# Mutating a nanobody against a YlbF family regulator

The target is a YlbF family regulator from Latilactobacillus fuchuensis, or possibly one domain of it: MTEEKMLALEPAIVAELDRLTTLIQANQTVQRFQAIEQTVKQHPEIAQLQTDIEAAQKEAVQAVHYNKPNAARVDNQVADQLNQQLADNPLVQEYRAALYEANATLEYMTTYLQSQIDGLDE

The starting binder is a nanobody (VHH) of 123 residues: QVQLQESGGGLVQAGGSLRLSCTASGRTFSIDAMGWFRQAPGKDREFVAAISWSGGSTDNAGSVKGRFTISRDNAKNTVYLQMNSLKPEDTAVYYCAAGTGPSLRSTLMVDYWGQGTQVTVSS

This is the structural model for those sequences.
Amino acid sequence: MTEEKMLALEPAIVAELDRLTTLIQANQTVQRFQAIEQTVKQHPEIAQLQTDIEAAQKEAVQAVHYNKPNAARVDNQVADQLNQQLADNPLVQEYRAALYEANATLEYMTTYLQSQIDGLDE
Amino acid sequence: QVQLQESGGGLVQAGGSLRLSCTASGRTFSIDAMGWFRQAPGKDREFVAAISWSGGSTDNAGSVKGRFTISRDNAKNTVYLQMNSLKPEDTAVYYCAAGTGPSLRSTLMVDYWGQGTQVTVSS
């Protein structure tokens, strides 16, 4: 059996090991996100920021509706400042990064599994 | 600053259809995704659907998959939610949402909210 035939068998084994590694990493990534999400939900200052942002944005829309452009500008500036406070919060930053990683990992797995299914149809 | 303006809510009979629109104005270049959340009385606001601003990639909540379709018109900075096969449990205030992050599945990813539009589905 030549080195090339042994290498051909090795690629099938390597592909299966890569598949298992990907599934394990995806589970760990989702579990990390779930833990961070639990932590964020228990922080009332984050919930209050979200409430305040929504309120300011609603006031801005009302100001536009009543043709009060100076009031709308001020309300939008308040909303922008509160959004910046939310974005600067370390727990929110960690949550957003973890969600991004979880979504990217799951998208990669879905694409990988579909390509393996398509290959079996050959 | 971004402003979201919703339209298209109303009363509809079960099994019927309704189309919601949301137009974004202002500094929209920072938005990565737009979509919809809904809130029934006494319940938490929940994700419905989202579409990427540039790529057209869509994401739908399991409870509306196959019945609701999100689409966009980039020329008008507008997203649409086509709601078919409506059920009484779809009754809620529907909020347009926009965010600068990679996902809109959580209210924590939402940077801008609309005022909401009432959708009522009667039997």

The site lies on the target's helices. The nanobody's CDR3 loop covers a largely nonpolar patch that includes target V40, L86, Y95 and L99, and hydrogen bonds to nearby polar residues. The framework also takes part: binder R45 forms a salt bridge with target E54, while binder W113 lies against E54 and makes a backbone hydrogen bond with target Q57.

All structures and effects here are computational predictions, unconfirmed by experiment. Numbering is sequential along each chain and follows no antibody scheme. Each mutant is made from, and compared with, the best nanobody so far, called the template.

## CDR3 around target Q50 and Y95, and a position in CDR1

M109L decreases predicted affinity. The CDR3 methionine rests against target R96 and L99, whereas the leucine mutant cannot be placed reliably on the target. Leucine is also hydrophobic, but it is branched and shorter, so the reach and flexibility of methionine may matter here.

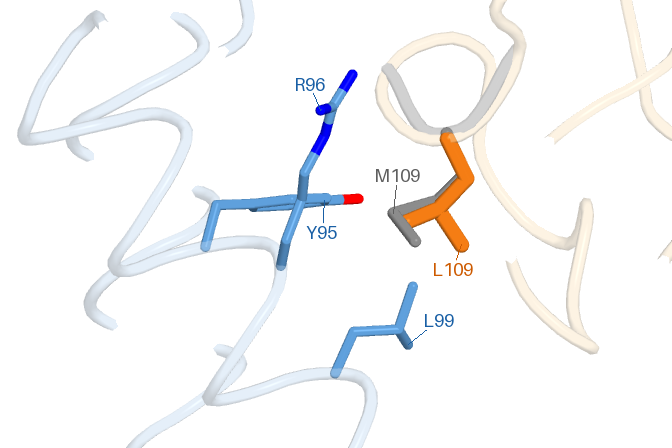
M109L is overlaid on the template's pose near target Y95, R96 and L99, with the old side chain gray, the new one orange and target residues blue. Dashes in these pictures mark polar contacts in a single prediction; the discussion ignores those that don't recur across predictions.

S106H+T107L underperforms in silico. In the template, binder S106 lies against target Y95 and hydrogen bonds to it, while binder T107 hydrogen bonds to target Q50. The mutant trades both small hydroxyl side chains for larger ones and has no dependable binding geometry. Either mutation could be responsible.

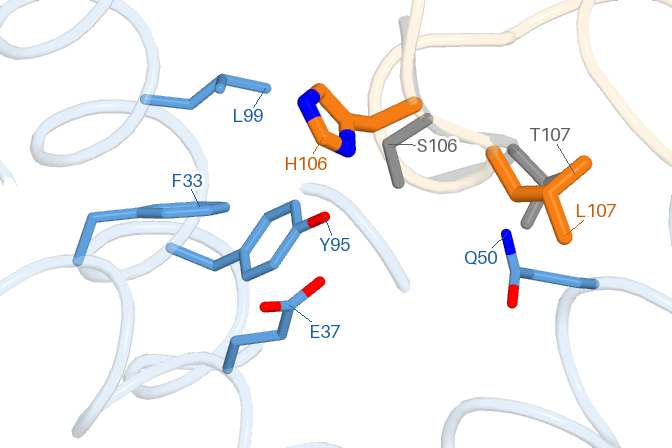
S106H+T107L is shown with target F33, E37, Q50, Y95 and L99.

With L108F, predicted binding is reduced. This CDR3 leucine nestles among target V40, Q50, L86 and Y95 and makes a backbone hydrogen bond with target R96. Phenylalanine leaves the complex uncertain, perhaps because a broad, rigid ring fits this pocket poorly.

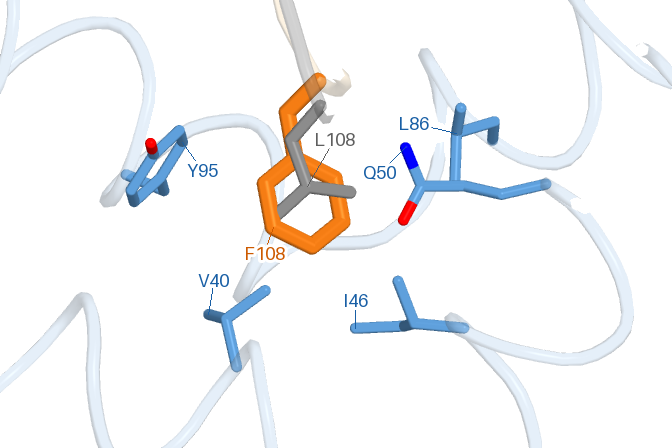
L108F is shown among target V40, I46, Q50, L86 and Y95.

Predicted affinity decreases with T107D. Threonine hydrogen bonds to target Q50, and with aspartate no clear pose emerges. Aspartate adds a charge and cannot normally donate a hydrogen bond from its side chain, either of which might be unsuitable here.

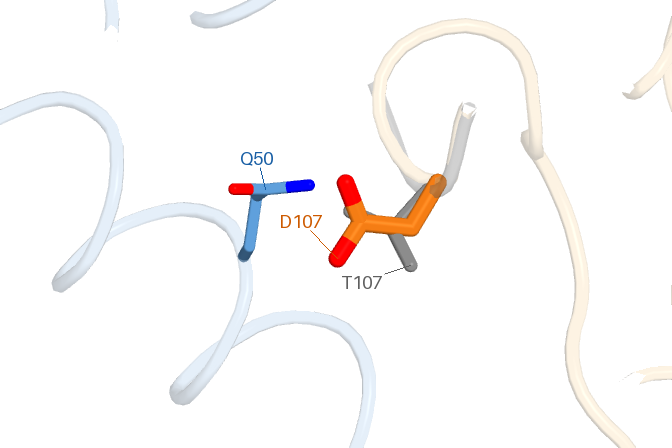
T107D is overlaid on the template's pose beside target Q50.

A33V leaves predicted binding essentially unchanged. Neither residue at this CDR1 position touches the target consistently. Elsewhere, binder R105 gains a contact with target L99 without evident benefit, and the template keeps alanine.

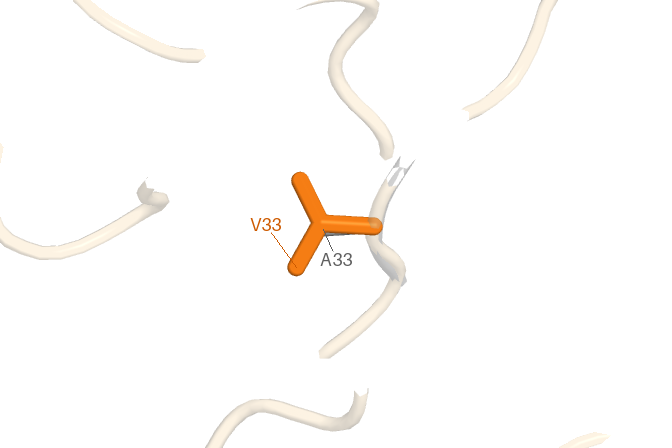
A33V is shown with the template overlaid on the mutant's pose and no target residue close enough to draw.

L108S underperforms the template in silico. Serine is small and polar, and probably cannot replace leucine's packing against target V40, L86 and Y95. The mutant's position on the target is unresolved, and the starting nanobody remains the template.

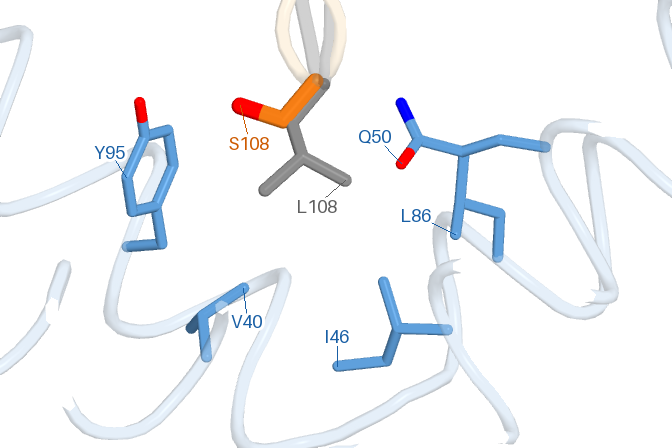
L108S is overlaid on the template's pose among target V40, I46, Q50, L86 and Y95.

## CDR3 along the target helix from R96 to N103

G101Q increases predicted affinity and is carried forward. Glycine makes no lasting contact, while glutamine reaches target R96 and lies against it. That added packing may help, as may the reduced flexibility of a loop that has lost a glycine.

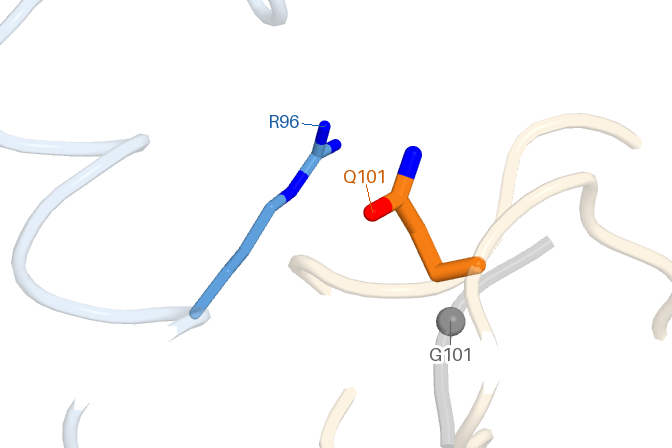
G101Q is shown beside target R96.

With R105Y, predicted binding is about unchanged. Tyrosine contacts target L99 and N103, as arginine does in this template, suggesting that a positive charge is unnecessary here. Binder Q101 loses its contact with target R96 at no clear cost, so that contact may not fully explain the preceding gain. The template keeps arginine.

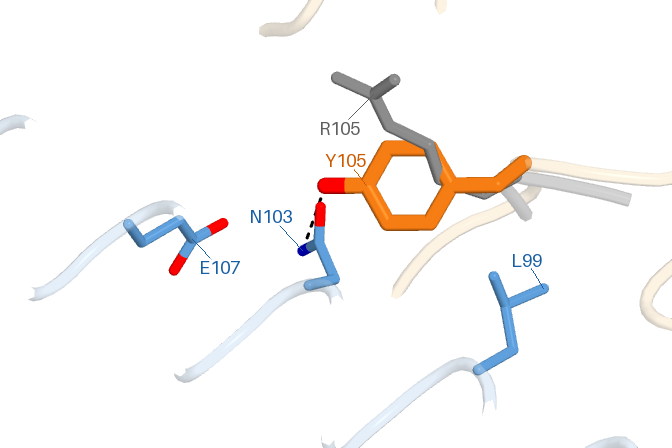
R105Y is shown with target L99, N103 and E107.

R105G+D111F sharply decreases predicted affinity. Binder R105 lies against target L99 and N103, and binder D111 makes backbone hydrogen bonds with target Q57 and N83. The mutant, which has no trustworthy pose, removes one side chain and turns the other from a small acid into a bulky ring. This pair alone cannot show which change does the damage.

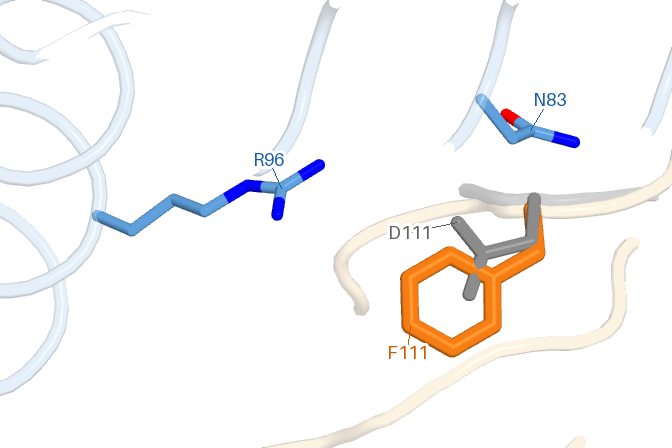
D111F is overlaid on the template's pose near target N83 and R96.

F29S+S103F outperforms in silico, and both mutations join the template. Binder S103 only grazes target N103 at this stage, whereas phenylalanine spreads across target L99, Y100 and N103. Position 29, in CDR1, has no stable contact before or after. Aromatic packing on a partly nonpolar surface is a plausible explanation, although the mutations are not tested separately. Meanwhile, binder Q101 loses contact with target R96, and binder P102 with target Y100.

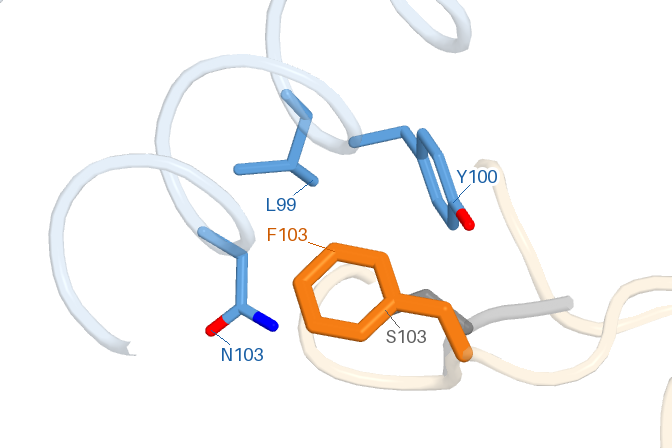
S103F is shown with target L99, Y100 and N103.

Predicted binding is greatly reduced by F103W. Tryptophan keeps the contact with target N103 but loses L99 and Y100, suggesting that the larger ring cannot settle where phenylalanine does. A new hydrogen bond from binder Q1 to target D80 does not compensate.

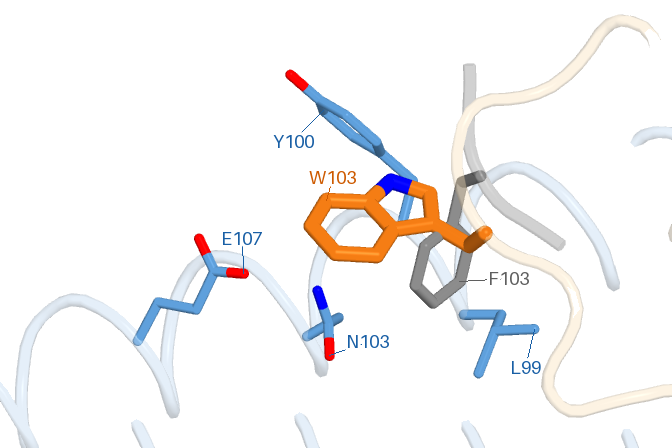
F103W is shown with target L99, Y100, N103 and E107.

## The two flanks of CDR3

Y112W leaves predicted affinity about level and is not adopted. At the end of CDR3, tyrosine only brushes target Q57 and D80 in this template, and tryptophan only brushes Q57. The larger ring appears to find no extra surface to cover.

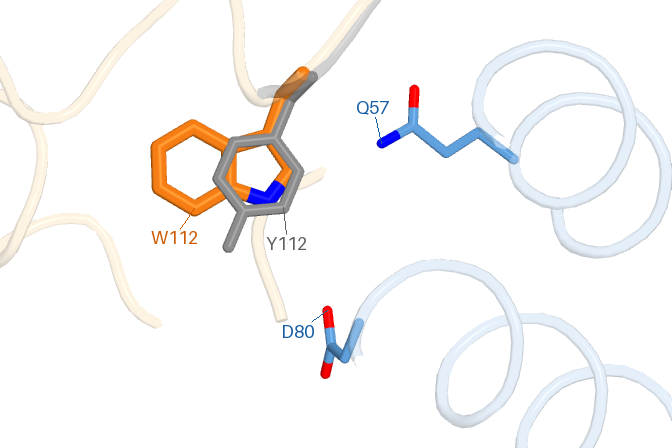
Y112W is shown near target Q57 and D80.

With R105G alone, predicted binding is improved, and this mutant becomes the template. Arginine now makes only glancing contact with target N103, and glycine makes no steady contact. The surroundings change, however: binder F103 leaves target L99, Y100 and N103, and binder L104 now covers that patch, gaining a contact with L99. In the framework, Q1 gains a hydrogen bond to target D80 and Q3 meets target V64.

Glycine may let the loop settle more favorably. The result also points to D111F as the likelier problem in R105G+D111F, although that pair is built on a different template.

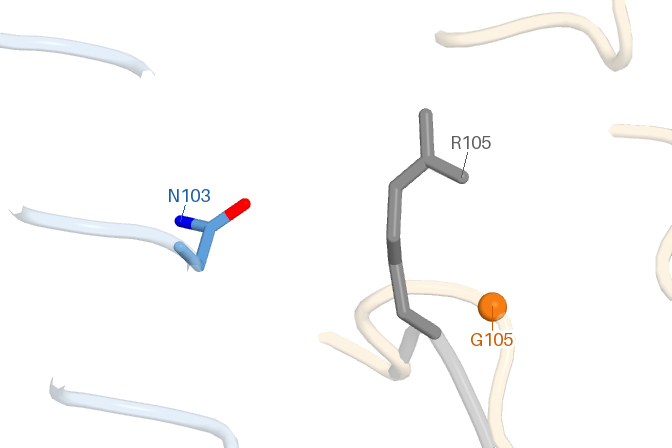
R105G is shown beside target N103.

## The pocket by target L86 and Y95, and its surroundings

L108Y+Y112N underperforms by a wide margin in silico. Binder Y108 keeps the contacts with target Q50 and Y95 and the backbone hydrogen bond with R96, but it loses target L86 and reaches V40, K41 and I46. Binder Y112 rests on target Q57 in the template, while asparagine merely skims Q57 and N83. The whole pose shifts, so the added contacts may reflect a displaced loop more than a better fit. Either mutation could contribute.

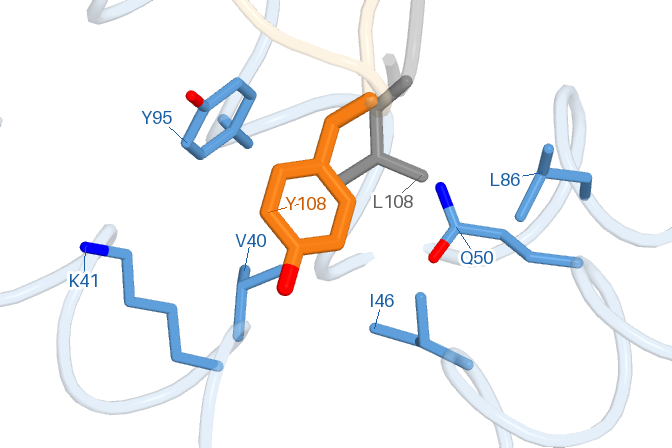
L108Y is shown among target V40, K41, I46, Q50, L86 and Y95.

Predicted affinity decreases steeply with L104G+L108V. Binder L104 covers target L99, Y100 and N103, while binder L108 sits against target Q50, L86 and Y95. The mutant removes one side chain and shortens the other, and no reliable complex is predicted. Lost hydrophobic packing is a likely cause, though each position's share is unknown.

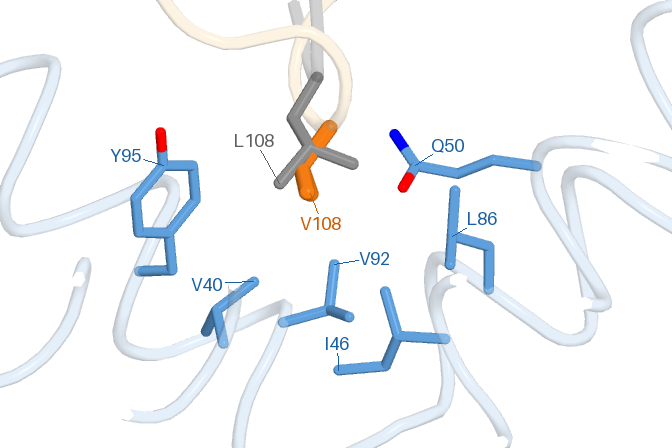
L108V is shown among target V40, I46, Q50, L86, V92 and Y95.

M109E strongly reduces predicted binding. Methionine lies against target R96 and L99, and although glutamate could in principle pair with the arginine, the mutant finds no convincing pose. Together with M109L, this suggests that the position needs a side chain that is both flexible and nonpolar.

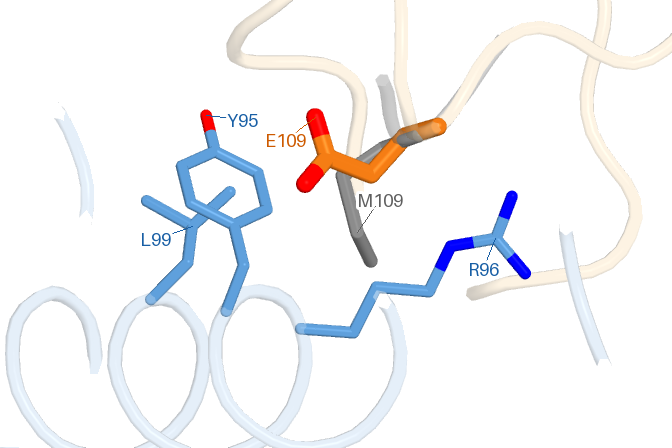
M109E is shown with target Y95, R96 and L99.

L108V+Y112L underperforms heavily in silico. Valine retains the contact with target Y95 and the backbone hydrogen bond with R96, but no longer reaches target Q50 or L86. Leucine at binder position 112 still rests on target Q57. The contacts point toward an underfilled pocket at position 108, though a cost from Y112L cannot be excluded.

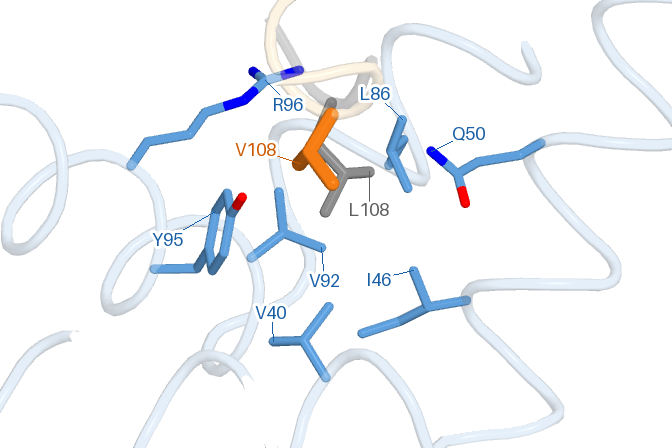
L108V is shown with nearby target residues including Q50, L86, Y95 and R96.

L108R brings a large decrease in predicted affinity. It replaces the leucine lodged against target Q50, L86 and Y95 with a long, charged side chain, and the binding geometry becomes uncertain. Both the extra length and the cost of burying a charge probably count against it.

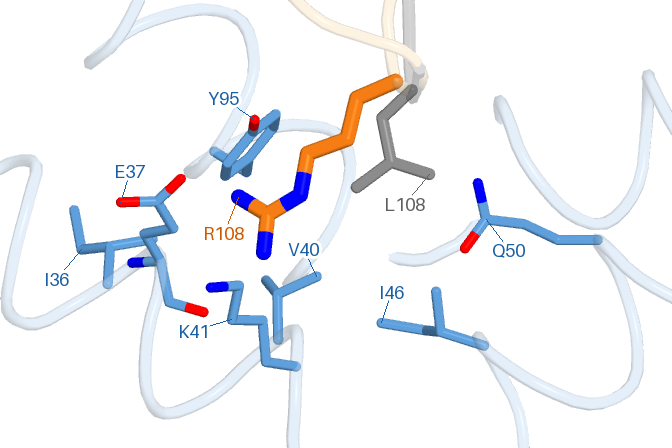
L108R is overlaid on the template's pose near target residues including V40, K41, I46, Q50 and Y95.

## The interface as a whole

The best design carries F29S+G101Q+S103F+R105G: QVQLQESGGGLVQAGGSLRLSCTASGRTSSIDAMGWFRQAPGKDREFVAAISWSGGSTDNAGSVKGRFTISRDNAKNTVYLQMNSLKPEDTAVYYCAAGTQPFLGSTLMVDYWGQGTQVTVSS

Its predicted binding is greatly improved over the starting nanobody, and its interface is modelled with confidence.

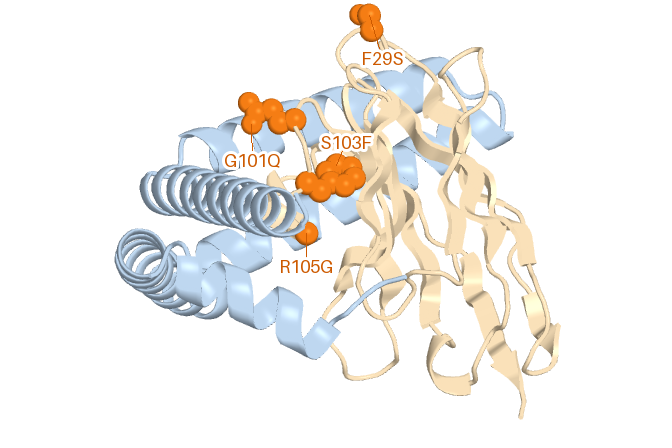
The final complex is shown with the target pale blue, the binder pale orange and the side chains that differ from the start as orange spheres.

The predictions favor preserving the CDR3 stretch from 106 to 109. Binder L108 supplies a medium-sized aliphatic side chain against target Q50, L86 and Y95, and binder M109 lays a flexible, nonpolar one across target R96 and L99. Binder S106 and T107 are small polar partners for target Y95 and Q50. Around this core, binder L104 covers target L99, Y100 and N103, and binder D111 and Y112 engage target Q57. Framework residues Q1, Q3, R45, W113 and Q115 extend the interface, although no mutant tests them.

The predicted gains accompany changes just before the core: glutamine at 101, phenylalanine at 103 (introduced with F29S) and glycine at 105. None holds a steady target contact in the final complex, so they may act by shaping the loop. The predictions disfavor aromatic, smaller or charged residues at 108, leucine or glutamate at 109, aspartate at 107, tryptophan at 103 and probably phenylalanine at 111.